The target was a bacterial putative restriction endonuclease domain-containing protein.

Target sequence: MSPLLESPAQTPIRFKLQPVLRLNDDQLFDLCQLNRDLRIERSAEGELLIMSPTGSEAGARNSSLTGQLWFWNRTLGLGRTFDSSAGFVLPDGAMRSPDAAWIRRERWDALSAEQRQKFAPLPPDFVAELRSPSDLIADLKAKMQAYIDNGVTLGWLIDPQTRQVWIYRPNLPPELLQSPLSLSDPLLPGFVLDLGDIFTE

Starting nanobody sequence (numbered sequentially, without an antibody scheme): QVQLQESGGGLVQPGGSLRLSCAASGSNYTFIFMGWYRQVPGKERELVATILNNDLTFFADSARGRFTISRGNAKNTVYLQMNNLKPEDTAVYYCWSISVGSLVTETWGQGTQVTVSS

Every structure and every effect on binding described here was computed by a prediction model rather than measured.

## Mutant 1: F33W+N54V+E106A

F33W+N54V+E106A, one mutation in each of the binder's CDR loops, was predicted to be severely damaging. In the starting design, binder F33 had rested against target F15 and L21, N54 against target L34, and E106 had only grazed target I13. The model could not place the mutant reliably, leaving no new contacts to inspect. Tryptophan may have been too bulky at position 33, but the three effects could not be separated.

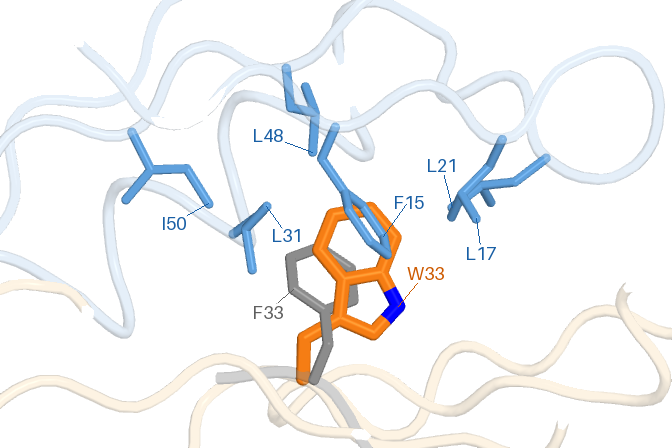
Binder F33W near target F15, L21, L31, L48 and I50, with the old side chain gray, the new one orange and target residues blue. Only one of the repeated predictions is pictured each time, with dashes for its possible hydrogen bonds; the description keeps to bonds found in a majority of the models.

## Mutant 2: N53Y

N53Y, in CDR2, made a far poorer predicted binder than the starting design. The asparagine had lain against target L34 and formed a hydrogen bond with target N35, whereas the tyrosine mutant had no dependable binding position. Tyrosine can also form hydrogen bonds, but its hydroxyl sits much farther from the backbone, so it probably could not stand in for the short amide.

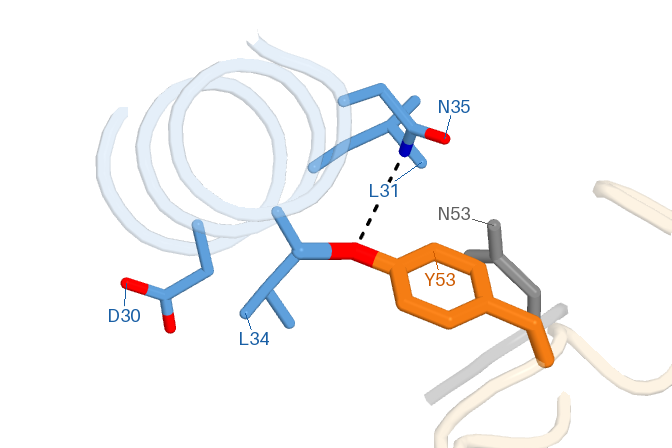
Binder N53Y beside target D30, L31, L34 and N35.

## Mutant 3: V100F

The CDR3 mutation V100F was predicted to be tolerated, with little change either way. Phenylalanine kept the valine's contacts with target L38 and P53 and also reached target D37, while elsewhere binder F33 lost touch with target L21. The gain and loss may have offset each other. The starting sequence remained the best design so far.

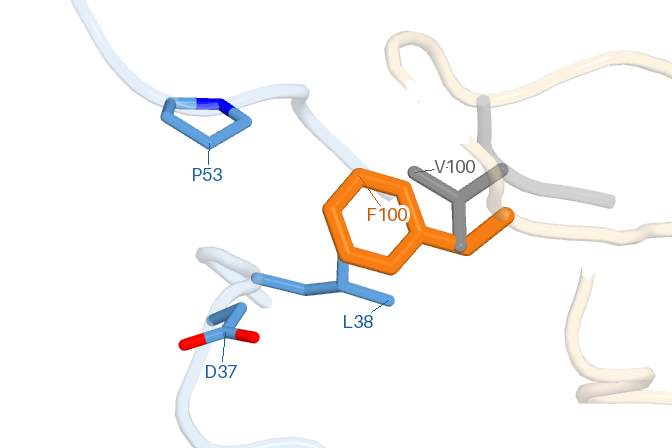
Binder V100F with target D37, L38 and P53.

## Mutant 4: F33G+F58W+T105V

With F33G+F58W+T105V, the nanobody was much less likely to bind, by the model. Binder F33 had contacted target F15 and L21, F58 in CDR2 had covered target L21 and L23, and T105 in CDR3 had brushed target I13. No reliable complex emerged for the mutant. Glycine removed a hydrophobic ring and tryptophan enlarged another, so either a cavity or crowding was plausible, though neither mutation was tested alone.

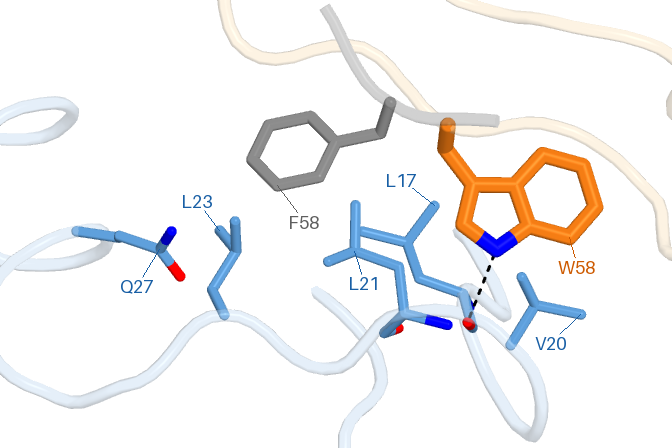
Binder F58W among target L17, V20, L21, L23 and Q27.

## Mutant 5: F59I

Predicted affinity was about the same after F59I in CDR2. The phenylalanine had made only glancing contact with target V20, and isoleucine made no consistent contact, although binder L103 now met target Q10. Position 59 therefore seemed to contribute little to the interface, and the mutation was not kept.

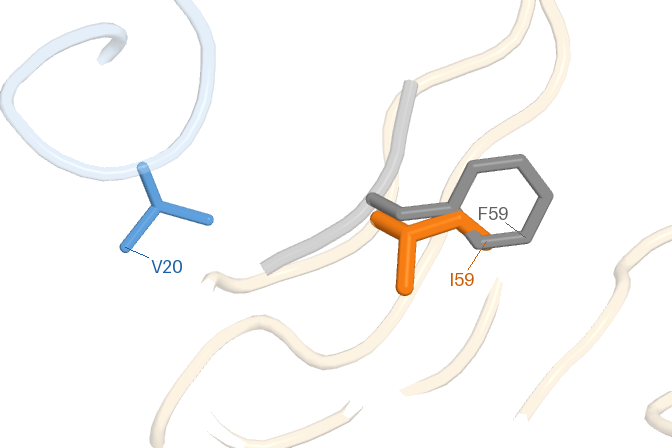
Binder F59I near target V20.

## Mutant 6: N54T+V100F+L103G

N54T+V100F+L103G was predicted to be advantageous and became the best design so far. In CDR2, T54 retained the contact with target L34 and added target L31, perhaps because threonine's methyl group suited these helical leucines. In CDR3, F100 again reached target D37 as well as L38 and P53, while G103, like the leucine before it, only skimmed target S52. Binder F33 lost its contact with target F15.

Since V100F alone had been neutral, the gain probably involved N54T, L103G or the combination. All three mutations were carried forward.

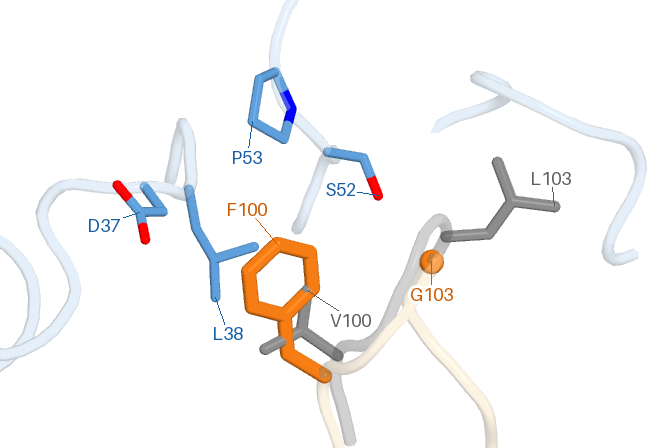
Binder V100F and L103G with target D37, L38, S52 and P53.

## Mutant 7: F33Y

Adding F33Y, in CDR1, to the best design so far was expected to hurt badly. The phenylalanine had nestled among target L21, L48 and I50, and with tyrosine the model no longer found a convincing arrangement. The two side chains differ only by a hydroxyl. Burying that group among hydrocarbon side chains strips away its water without offering a replacement hydrogen bond, which, together with the extra bulk, could explain the result.

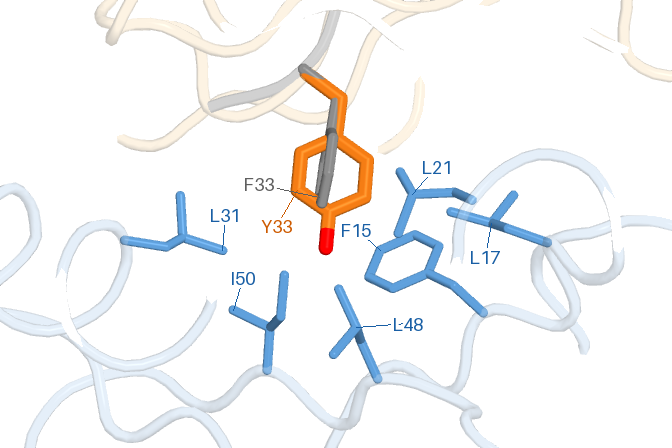
Binder F33Y, overlaid on the earlier design's pose, among target F15, L21, L31, L48 and I50.

## Mutant 8: F58L

F58L, in CDR2, gave a better predicted binder and was kept. Phenylalanine had touched target V20, L21 and L23, and leucine held on to L21 and L23. Elsewhere, binder F33 exchanged target L21 for F15 and L31, binder I98 gained target I13, and binder W96 lost target L17. A smaller side chain that was still hydrophobic may have let the whole binding face settle more favorably.

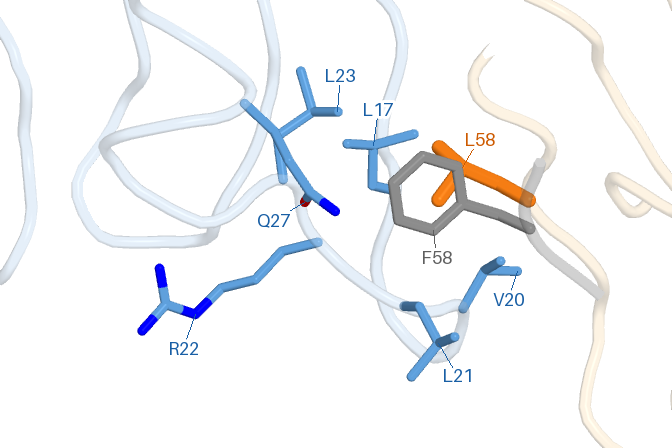
Binder F58L beside target L17, V20, L21, R22 and L23.

## Mutant 9: N53Y

N53Y, now made in the design carrying F58L, sharply lowered predicted affinity. Binder N53 had still been leaning on target L34 and hydrogen bonding to target N35, and its replacement again left the complex uncertain. The same result in two backgrounds suggested that this spot had little room for a large ring, depended on the hydrogen bond, or both.

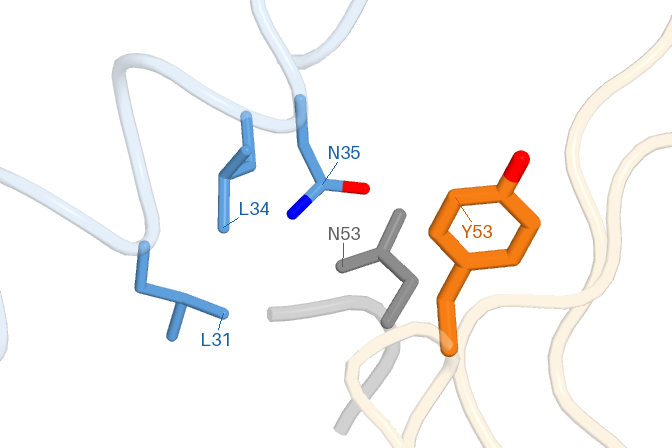
Binder N53Y next to target L31, L34 and N35.

## Mutant 10: V104D

The model predicted V104D, in CDR3, to be highly damaging. Valine had fitted against target I13, L38, I50 and S52, with a backbone hydrogen bond to S52. Aspartate made no lasting contact, and the nanobody shifted. Binder F100 moved onto target I13 and I50, and binder T105 onto I13, while binder F33 and W96 both lost target F15, and F33 also lost target L31. The likely cause was the cost of burying a negative charge in a largely hydrophobic patch.

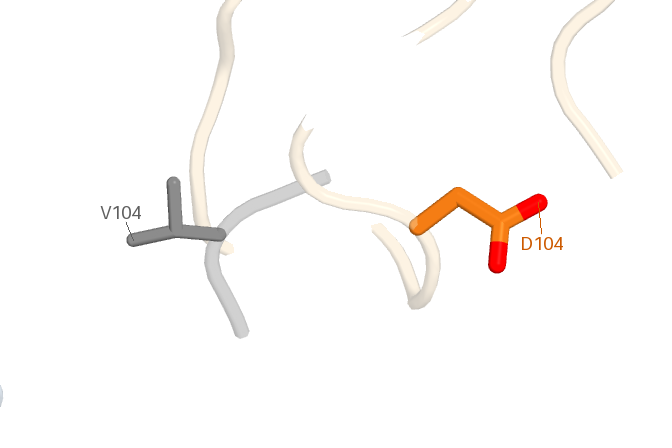
Binder V104D, with the old binder overlaid on the new pose and no target residue near enough to draw.

## Mutant 11: L56Q

The CDR2 mutant L56Q was less likely to bind, by the model, and was dropped. Both leucine and glutamine lay against target Q27, so the contacts did not explain the decline. Placing a polar side chain opposite a polar neighbor was evidently no guarantee of a better match.

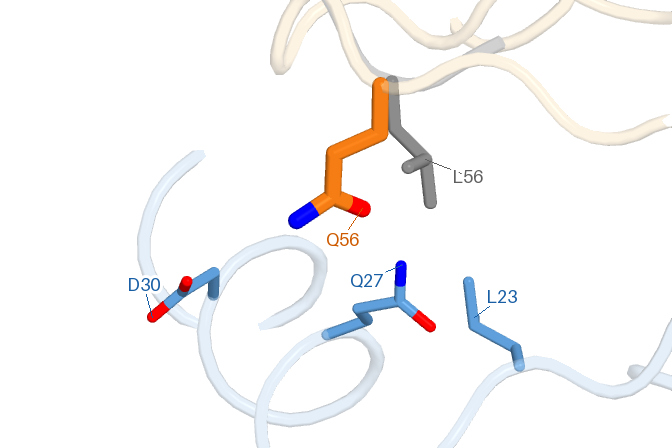
Binder L56Q near target L23, Q27 and D30.

## Mutant 12: L52Y

Predicted affinity was much lower with L52Y, also in CDR2. Tyrosine preserved the leucine's contact with target L31 and added target L23, but in CDR3, binder I98 lost target I50 and binder E106 lost target I13. The larger side chain may have wedged the surfaces apart, gaining a local contact at the expense of packing against the target's strands.

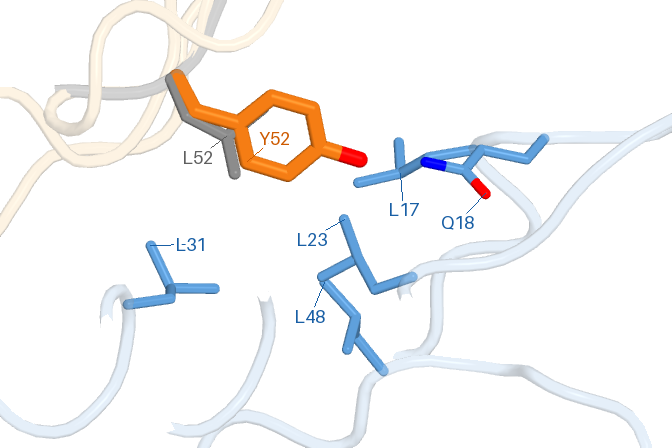
Binder L52Y among target L17, Q18, L23, L31 and L48.

## Mutant 13: V104L

V104L, in CDR3, was expected to help, and it joined the best design so far. Leucine kept the valine's contacts with target I13, L38 and I50 and reached target M51. The contact with target S52 disappeared, including the backbone hydrogen bond. A slightly longer aliphatic side chain probably filled this hydrophobic patch well enough to outweigh that loss.

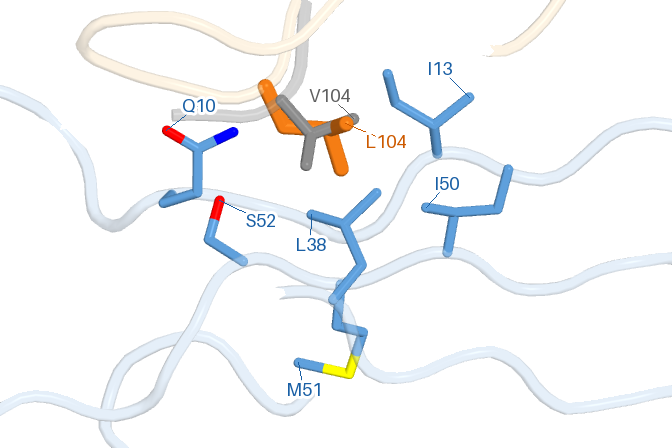
Binder V104L with target I13, L38, I50, M51 and S52.

## Mutant 14: L104Y

L104Y, at the same CDR3 position, produced a far poorer predicted binder. Where leucine had sat against target I13, L38, I50 and M51, tyrosine left the model unable to settle on a complex. Taken with the valine, aspartate and leucine results, this suggested a site that favored nonpolar side chains of moderate size over a charge or a large, hydroxyl-bearing ring.

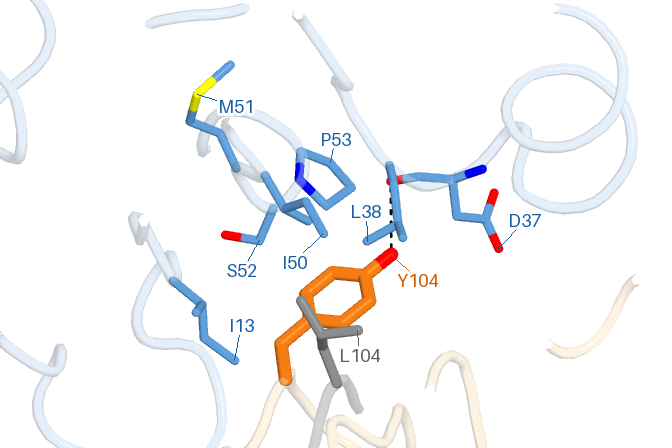
Binder L104Y among target I13, L38, I50, M51 and P53.

## Mutant 15: T54D+F100Y+L104H

T54D+F100Y+L104H, spanning CDR2 and CDR3, was predicted to be very damaging. Binder T54 had contacted target L31 and L34, F100 had covered target L38 and P53, and L104 had occupied the patch around target I13 and I50. The mutant could not be positioned with confidence. Each mutation brought more polarity to a hydrophobic surface, a plausible shared cause, but none could be blamed individually.

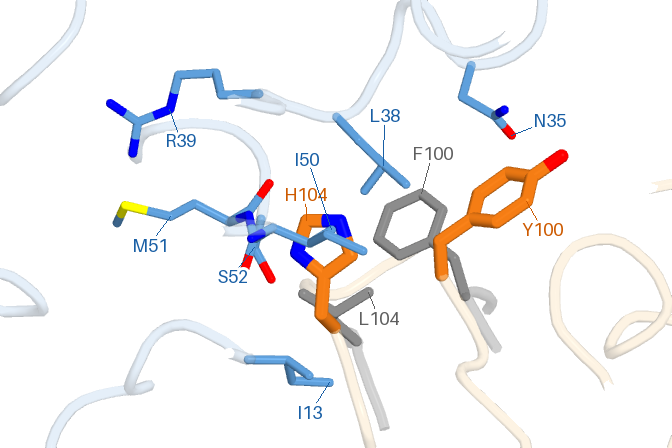
Binder L104H and F100Y, overlaid on the earlier design's pose, near target I13, L38, I50 and M51.

## The final design and what the target favored

The best design overall was mutant 13, which carried N54T+F58L+V100F+L103G+V104L and was a far better predicted binder than the starting nanobody.

Final sequence: QVQLQESGGGLVQPGGSLRLSCAASGSNYTFIFMGWYRQVPGKERELVATILNTDLTLFADSARGRFTISRGNAKNTVYLQMNNLKPEDTAVYYCWSISFGSGLTETWGQGTQVTVSS

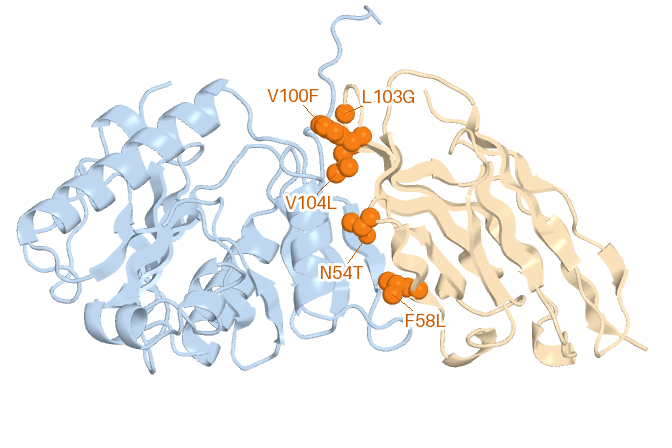
The whole final complex, with the target pale blue, the binder pale orange and the side chains that differ from the start as orange spheres.

The predictions favored a mostly hydrophobic binding face with carefully sized side chains. In the confidently modelled final complex, binder F33, W96, I98 and L104 together covered the target's strand residues I13, F15, L48, I50 and M51. Binder L52, N53, T54 and L56 met the helical target residues Q27, L31 and L34. Binder L58 and framework L47 lay on the target loop around L21, while binder I32 and F100 met target L38. Framework D61 formed a salt bridge with target R22, which also lay close to the like charge of binder R64, though neither binder position was mutated.

Single mutations gave the clearest guidance. On the binder, the model preferred phenylalanine to tyrosine at 33, a compact, hydrogen-bonding asparagine at 53, and leucine at 52, 56, 58 and 104. Threonine at 54, phenylalanine at 100 and glycine at 103 were favored only as a group, and position 59 appeared to matter little.

The predictions argued against tyrosine at binder positions 33, 52, 53 and 104, a negative charge at 104, and glutamine at 56. Size had to be judged site by site, since leucine raised predicted affinity by replacing a larger residue at 58 and a smaller one at 104.